Interviewer: The target is an alpha/beta hydrolase family protein from Spirosoma, possibly just one domain of it.

Target sequence: MNKAILCLLLLSVSLKTIGQDVIDNQYSVFRILTGQDTTTFIVVGNQDELKKRKPLLIFRQGSMPIPLFGRYQRGTAAIIFPFKVKDYLNQYHIVAIAKPGVALMADSATMARTVETRDPRFSSQKYLDHNYLDFYVNQTNQVINYLVKQPFVDKAKVAICGGSEGYPIAIKVAATNRKVTHLIGFSGLLEGRWQAQLRETRERANLGEYT

Starting nanobody: EVQLVESGGGLVQPGGSLRLSCAASGRTSSLKGYAWFRQAPGQEREFVAGINVVTEIELYADSVRGRFTNSRDNSKNTLYLQMNSLRAEDTAVYYCAASGSPYTYSLVVPSKYDYWGQGTLVTVSS

Co-folded model of the target and the binder:
């Protein structure tokens, strides 16, 4: 009994240390233990990108139970990012974190009905039980704390960004995790000036100084 | 304001092909997502195909994947839907829609669209 439990824990730690699930040679899927739960997150890029040491760009989605991936003619694409990922891939390891109780991919009809009706019958109980700010803040902190220890991460730059209800998550993570170095506003991403806007916004908001 | 005008609908035999067009005009620079929806008699409007011009990702309903191809001519602000291997169940009024949302997942959600065309009827019948 105890040896079986220990083997399961060691197996989980092994899965945490490798990005072995790869989707379409474009996404690495990681699973890590976060307390009593498992958190799944993705790093954009093929395996050659994980050999390069880069800063992090963490994106937090809004509150809806949206899968990370959608299907198109020839495969799978990460649909959660509100920006063109390949414009930033040369500079950053780009990360999205799955929500508990949400499949990594759902068909378009299921996704549309879930968002359109907002009917809890189309959301899992696990999602509903964890859909609150401090859960996502804690989840995000644990993913960041794991990633900054990885050889492919340049921890001198750890940027976080969020859209809609993801932005309050990003703010609280930045305020409570000293490993975060940059906070990016949504409009800055769309305009391509996100780094300058983050520094200015962080100086005004997080330092609390006014002249 | 944005105006969307569909064209290209008509009567076609099963197994045939049709190409729909949607010309967008007006203040189109704020538009990020374009999609086709369809509505058969007595049915709810359903997503068919969409493209996000920010992320450059396209999505397709499972019922049309592999048969329909969405495309866009940026220079003409025109969205196209190439429909191949048409079936009787593809009979519907097809609507073009446009949204300012930068999120690819919004493509499949009718309530996320602020602009809609008038619709063009596609009938697949022997």
């Amino acid at each position: 009994m105890n040896k079986a439990i220990l083997c399961l824990l060691l197996l989980s730690v092994s899965l945490k240390t490798i990005g072995q699930d790869v989707i379409d040679n474009q996404y690495s899927v990681f699973r890590i233990l976060t307390g009593q739960d498992t958190t799944t997150f993705i790093v954009v890029g093929n395996q050659d990108e994980l050999k390069k040491r880069k800063p992090l760009l963490i994106f937090r989605q809004g509150s809806m139970p949206i899968p990370l991936f959608g299907r198109y003619q020839r495969g799978t694409a990460a649909i959660i990012f509100p920006f063109k990922v390949k414009d930033y891939l040369n500079q950053y390891h780009i990360v999205a974190i799955a929500k508990p109780g949400v499949a990594l991919m759902a068909d378009s009809a299921t996704m549309a009905r879930t968002v359109e009706t907002r009917d809890p019958r189309f959301s899992s109980q696990k999602y509903l039980d964890h859909n609150y700010l401090d859960f996502y803040v804690n989840q995000t902190n644990q993913v960041i704390n794991y990633l900054v220890k990885q050889p492919f991460v340049d921890k001198a730059k750890v940027a976080i960004c969020g859209g809609s209800e993801g932005y309050p998550i990003a703010i609280k993570v930045a305020a409570t995790n000293r490993k975060v170095t940059h906070l990016i506003g949504f409009s800055g991403l769309l305009e391509g000036r996100w780094q300058a806007q983050l520094r200015e916004t962080r100086e005004r908001a997080n330092l609390g100084e006014y002249t | 304001e944005v105006q969307l005008v569909e064209s290209g609908g008509g009567l076609v035999q099963p197994g045939g092909s049709l190409r729909l067009s949607c010309a967008a005009s007006g203040r189109t620079s704020s538009l990020k997502g374009y999609a086709w929806f369809r509505q058969a008699p007595g049915q709810e409007r359903e997503f068919v195909a969409g493209i996000n011009v920010v992320t450059e990702i396209e999505l397709y309903a499972d019922s049309v994947r592999g048969r329909f191809t969405n495309s866009r001519d940026n220079s003409k602000n025109t969205l196209y839907l190439q429909m191949n291997s048409l079936r009787a169940e593809d009979t519907a009024v097809y609507y073009c829609a446009a949204s300012g949302s930068p999120y690819t997942y919004s493509l499949v959600v009718p309530s996320k669209y602020d602009y809609w065309g008038q619709g063009t009827l596609v009938t697949v019948s022997s």

How does this binder sit?

Designer: Every structure and outcome here is computed rather than measured, and numbering runs sequentially along each chain. The binder's CDR2 lies against target A77, I79 and P82 to K84, with binder E56 forming a salt bridge to K84. CDR3 covers target I66, I79, P82 and a partly helical stretch from S108 to E116. The framework hydrogen-bonds to target Q73.

Interviewer: Which way does predicted affinity move with E to Q at position 58 and Y to A at position 105?

Designer: It stays about level. Binder 58 only brushes target R71 and Y72, charged or not. Alanine at 105 still meets target I66, so the ring seems dispensable here. The starting design remains the running best.

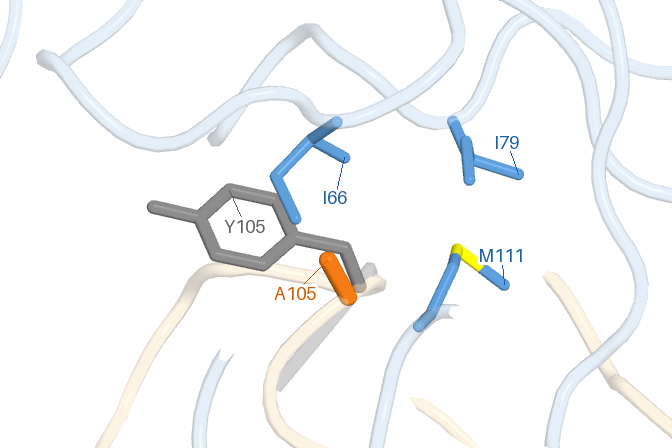
Y to A at position 105 near target I66, I79 and M111, with the old side chain gray, the new orange and target residues blue. The close-ups each come from a single predicted structure, whose polar contacts are dashed; the text follows the consensus of the predictions, so the two can differ.

Interviewer: Do I to V at position 57 and P to I at position 102 disrupt association?

Designer: No, the model says they promote it, and this variant becomes the running best. Oddly, binder 57 eases away from target A77, and 102 loses steady contact with target P82. Meanwhile, binder E58 settles against target Y72, and binder Y60 forms a backbone hydrogen bond with target R71. A shifted fit may explain the gain, but neither substitution can claim it alone.

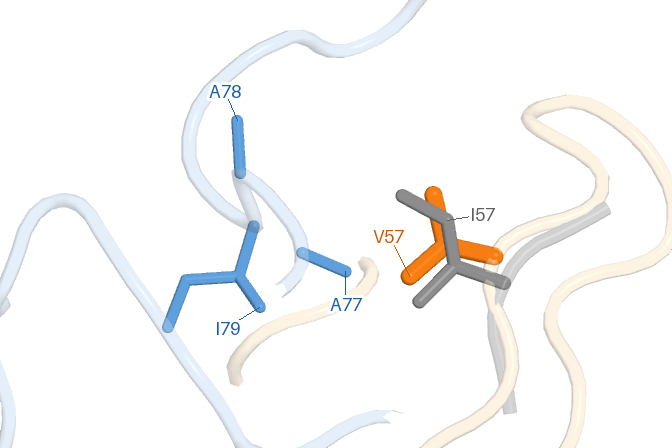
I to V at position 57, with target A77, A78 and I79.

Interviewer: Quick check on T to Q at position 55 with V to L at position 109: gain, loss or wash?

Designer: A large predicted loss. Binder Q55 hydrogen-bonds to the backbone of target F81 and P82 but gives up threonine's contact with F83. Binder L109 keeps valine's neighbors, target A112, V115 and E116. Either longer side chain might fit poorly.

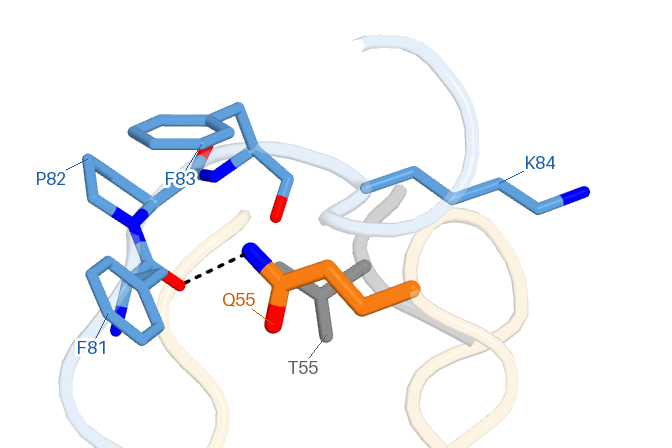
T to Q at position 55, with target F81 through K84.

Interviewer: Where do L to I at position 59 and S to R at position 106 take affinity?

Designer: Essentially nowhere in the prediction, so neither is kept. Binder 59 retains target G70 but loses I79. Binder 106 goes from grazing target V115 to having no stable partner. Binder I102 and Y103 pick up target P82, perhaps compensating.

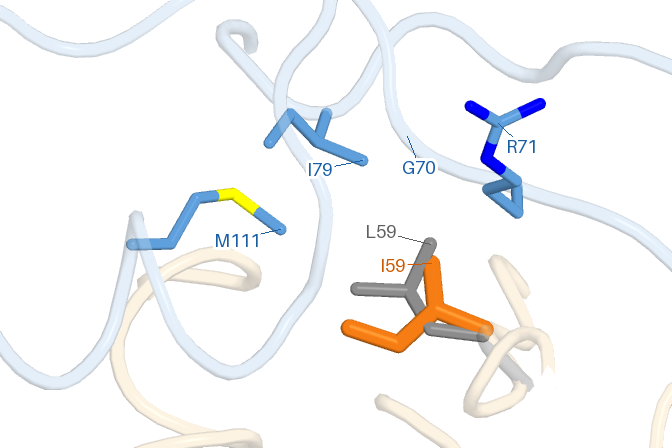
L to I at position 59, with target G70, R71, I79 and M111.

Interviewer: Does S to R at position 111 disturb association?

Designer: No, computed association is about the same, and serine stays. The arginine turns a glancing contact with target E116 into a salt bridge, but binder D62 and T69 lose contacts with target R71 and Q73. An exposed salt bridge may also barely repay the cost of shedding water.

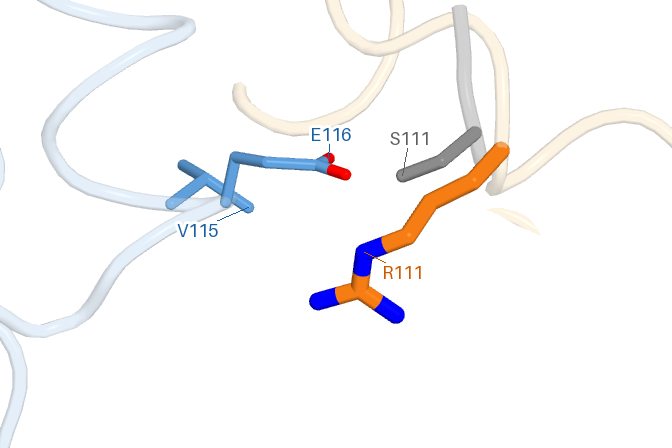
S to R at position 111, with target V115 and E116.

Interviewer: Gain, loss or wash for L to V at position 59 plus V to T at position 108?

Designer: A predicted loss. Binder 59 trades target G70 and I79 for Y72, and the backbone bond to target R71 goes. Binder 108 keeps target S108 but loses M111 and A112, plausibly because a hydroxyl suits that greasy patch less than a methyl does.

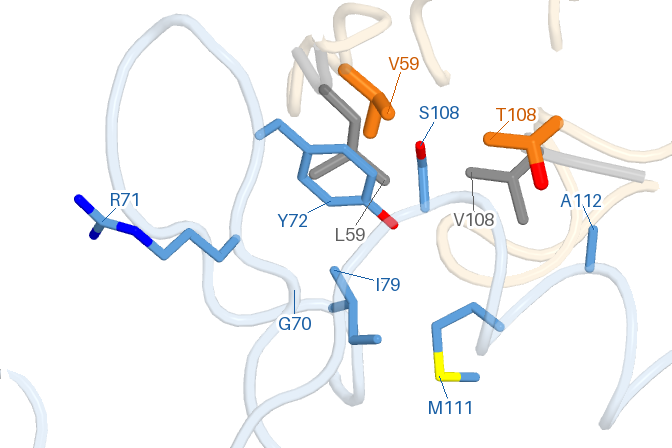
L to V at position 59 and V to T at position 108, with target G70, Y72, I79, S108, M111 and A112.

Interviewer: How does affinity respond to Y to W at position 103 and S to R at position 106?

Designer: It is predicted to rise, and both enter the running best. Binder Y103 only skims target P82, whereas tryptophan's larger ring lies against P82, F59, G163 and F186. Binder R106 again has no stable partner and earlier appeared in a neutral variant, so I infer that the tryptophan contributes most, though it is never tried alone.

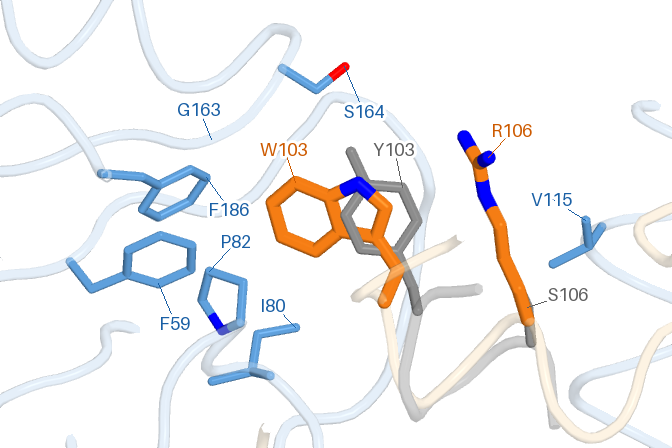
Y to W at position 103 and S to R at position 106, with target F59, P82, V115, G163 and F186.

Interviewer: Do L to F at position 59 and P to W at position 110 disrupt association?

Designer: Yes, severely, according to the model. Binder F59 leaves target I79 and spreads toward R71, S108 and M111, while binder R65 loses its hydrogen bond to target Y72. Tryptophan at 110 scarcely reaches target E116, just like proline. The ring at 59 may crowd the interface, or losing proline may loosen CDR3.

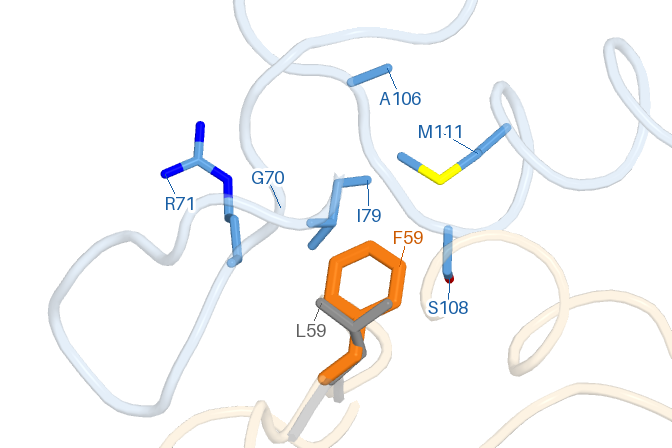
L to F at position 59, with target G70, R71, I79, A106, S108 and M111.

Interviewer: And V to Y at position 108: gain, loss or wash?

Designer: A predicted gain, making a new running best, and this substitution comes alone. Binder 108 keeps target S108 and M111 and swaps A112 for A106. The broad ring probably covers this patch better than valine can.

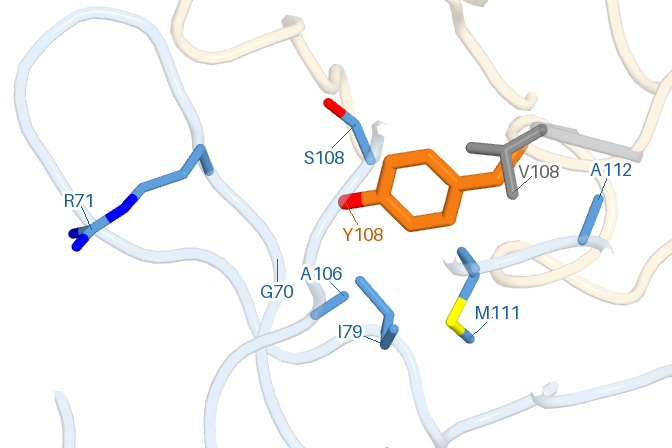
V to Y at position 108, with target A106, S108, M111 and A112.

Interviewer: Which direction with I to A at position 102 and Y back to V at position 108?

Designer: Modelled affinity goes down. Binder I102 rests on target P82 in the running best, and alanine hardly reaches it. Valine at 108 gives up target A106 for A112. Undoing the tyrosine could explain the drop, so alanine's share is unclear.

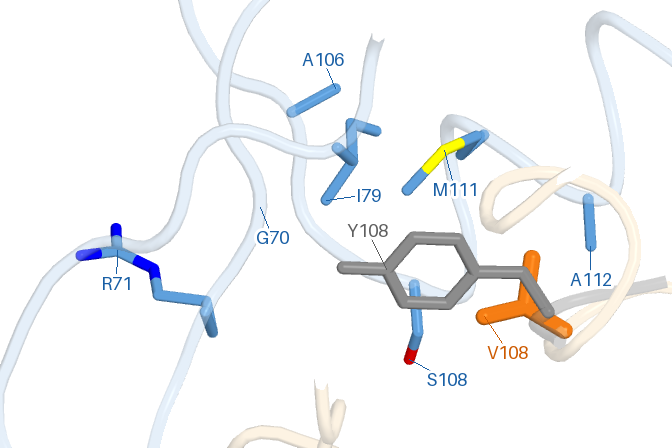
Y to V at position 108, with target A106, S108, M111 and A112.

Interviewer: Do T to R at position 55 and S to R at position 111 interfere with association?

Designer: Yes, it is predicted to weaken. Binder R55 keeps target P82 and F83 and adds a backbone hydrogen bond, while binder R111 replaces a hydrogen bond to target E116 with a salt bridge. Those contacts don't explain a loss. Since R111 alone was neutral, I suspect 55, where a long, positive side chain sits near target K84.

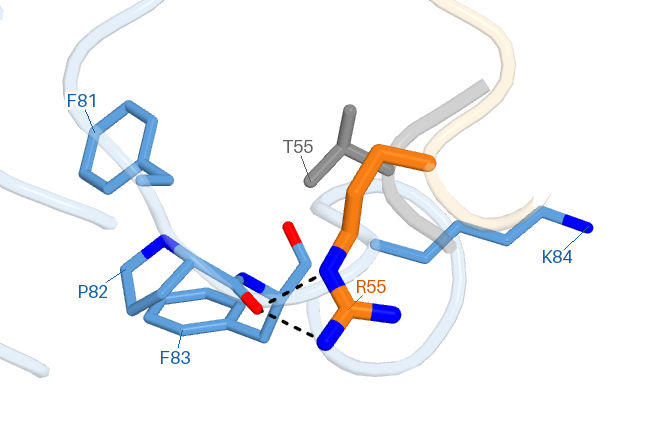
T to R at position 55, with target F81 through K84.

Interviewer: What's the verdict on L to V at position 59 with P to N at position 110?

Designer: A predicted wash, so the running best stands. Binder 59 holds target G70 and loses I79, while 110 loses a faint contact with target A112. Evidently valine can be tolerated and proline isn't essential, which casts more suspicion on the earlier threonine at 108 and the bulky rings at 59 and 110.

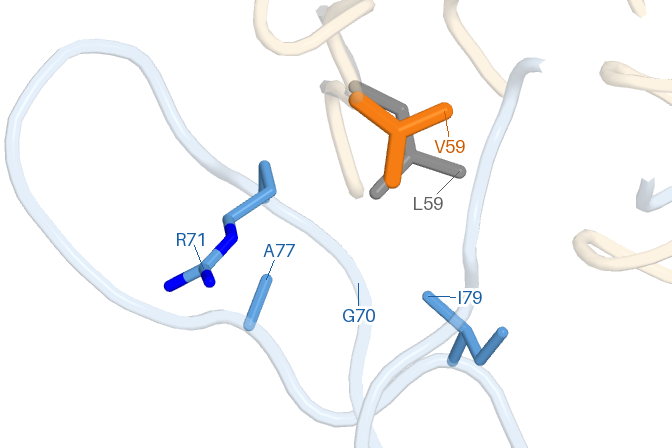
L to V at position 59, with target G70, R71, A77 and I79.

Interviewer: Where does affinity go with T to D at position 104 and Y to H at position 108?

Designer: Sharply down, in the model. Binder 104 still meets target I79, but now sets a charge against a hydrophobic side chain, which is probably costly. Binder H108 leaves target A106 and S108, keeps M111 and hydrogen-bonds to the backbone of A112. Framework bonds to target R71 and Q73 are lost too.

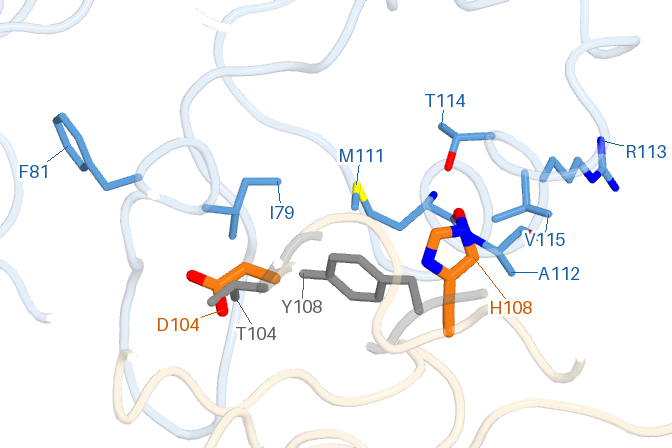
T to D at position 104 and Y to H at position 108, with target I79, F81 and M111 through V115.

Interviewer: Is association disrupted by E to Q at position 56 and T to F at position 104?

Designer: Yes, the predicted damage is large. Binder 56 exchanges its salt bridge with target K84 for a neutral hydrogen bond. Binder F104 extends beyond target I79 to I66 and I80. The missing charge may outweigh that extra contact, or the ring may be too big.

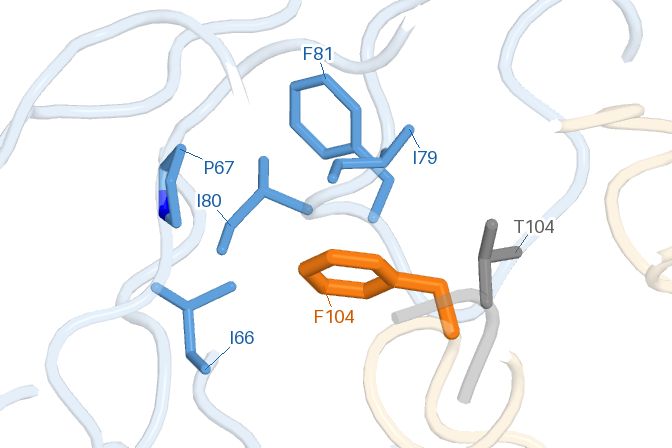
T to F at position 104, with target I66, P67, I79, I80 and F81.

Interviewer: Gain, loss or wash with E to G at position 56 and P to F at position 110?

Designer: A computed loss. Glycine removes the salt bridge to target K84, binder F110 finds no lasting partner, and binder W103 slips off target F59. Both variants lacking the acid at 56 fare worse, suggesting that it matters, although each carries another substitution.

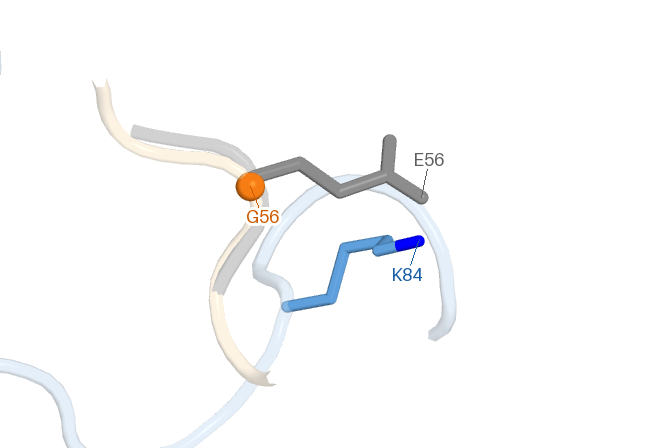
E to G at position 56, with target K84.

Interviewer: How does affinity move with V to T at position 57 and Y to I at position 108?

Designer: The prediction falls steeply. Binder T57, like valine, makes only light contact around target A77 and A78. Isoleucine at 108 reaches target A112 instead of A106, as valine did. That fits a preference for tyrosine, but the contacts don't explain so large a drop.

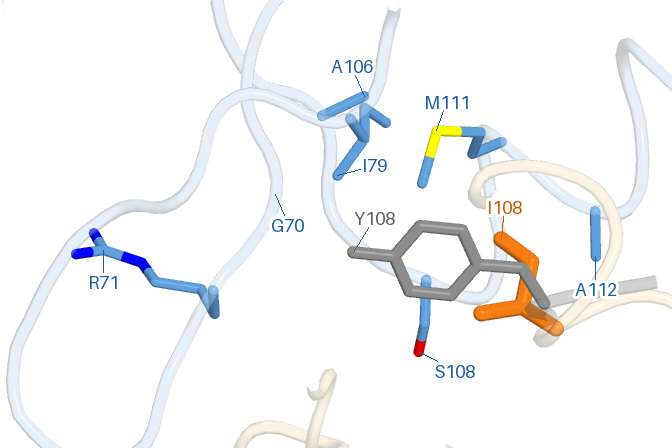
Y to I at position 108, with target A106, S108, M111 and A112.

Interviewer: Which design comes out best overall?

Designer: The one carrying V57, I102, W103, R106 and Y108. It is predicted to bind far better than the start, with a confidently modelled interface.

Final sequence: EVQLVESGGGLVQPGGSLRLSCAASGRTSSLKGYAWFRQAPGQEREFVAGINVVTEVELYADSVRGRFTNSRDNSKNTLYLQMNSLRAEDTAVYYCAASGSIWTYRLYVPSKYDYWGQGTLVTVSS

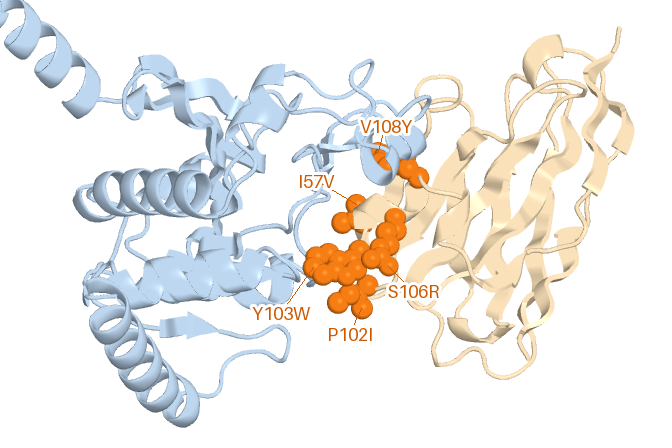
The final complex, with the target pale blue, the binder pale orange and side chains that differ from the start as orange spheres.

Interviewer: So what does this target want from a binder?

Designer: The predictions favor large aromatics at two CDR3 positions: tyrosine at 108 against target A106, S108 and M111, and, less directly shown, tryptophan at 103 against target F59, P82 and G163. They favor an acid at 56 facing target K84, threonines at 55 and 104 beside target P82 and I79, and an aliphatic residue at 59 over target G70. The framework's hydrogen bonds to target R71 and Q73 look worth preserving.

Mostly from paired substitutions, they discourage long side chains at 55, charge or bulk at 104, aromatics at 59 or 110, and smaller replacements for the binder's Y108. An added salt bridge to target E116 brings no predicted benefit.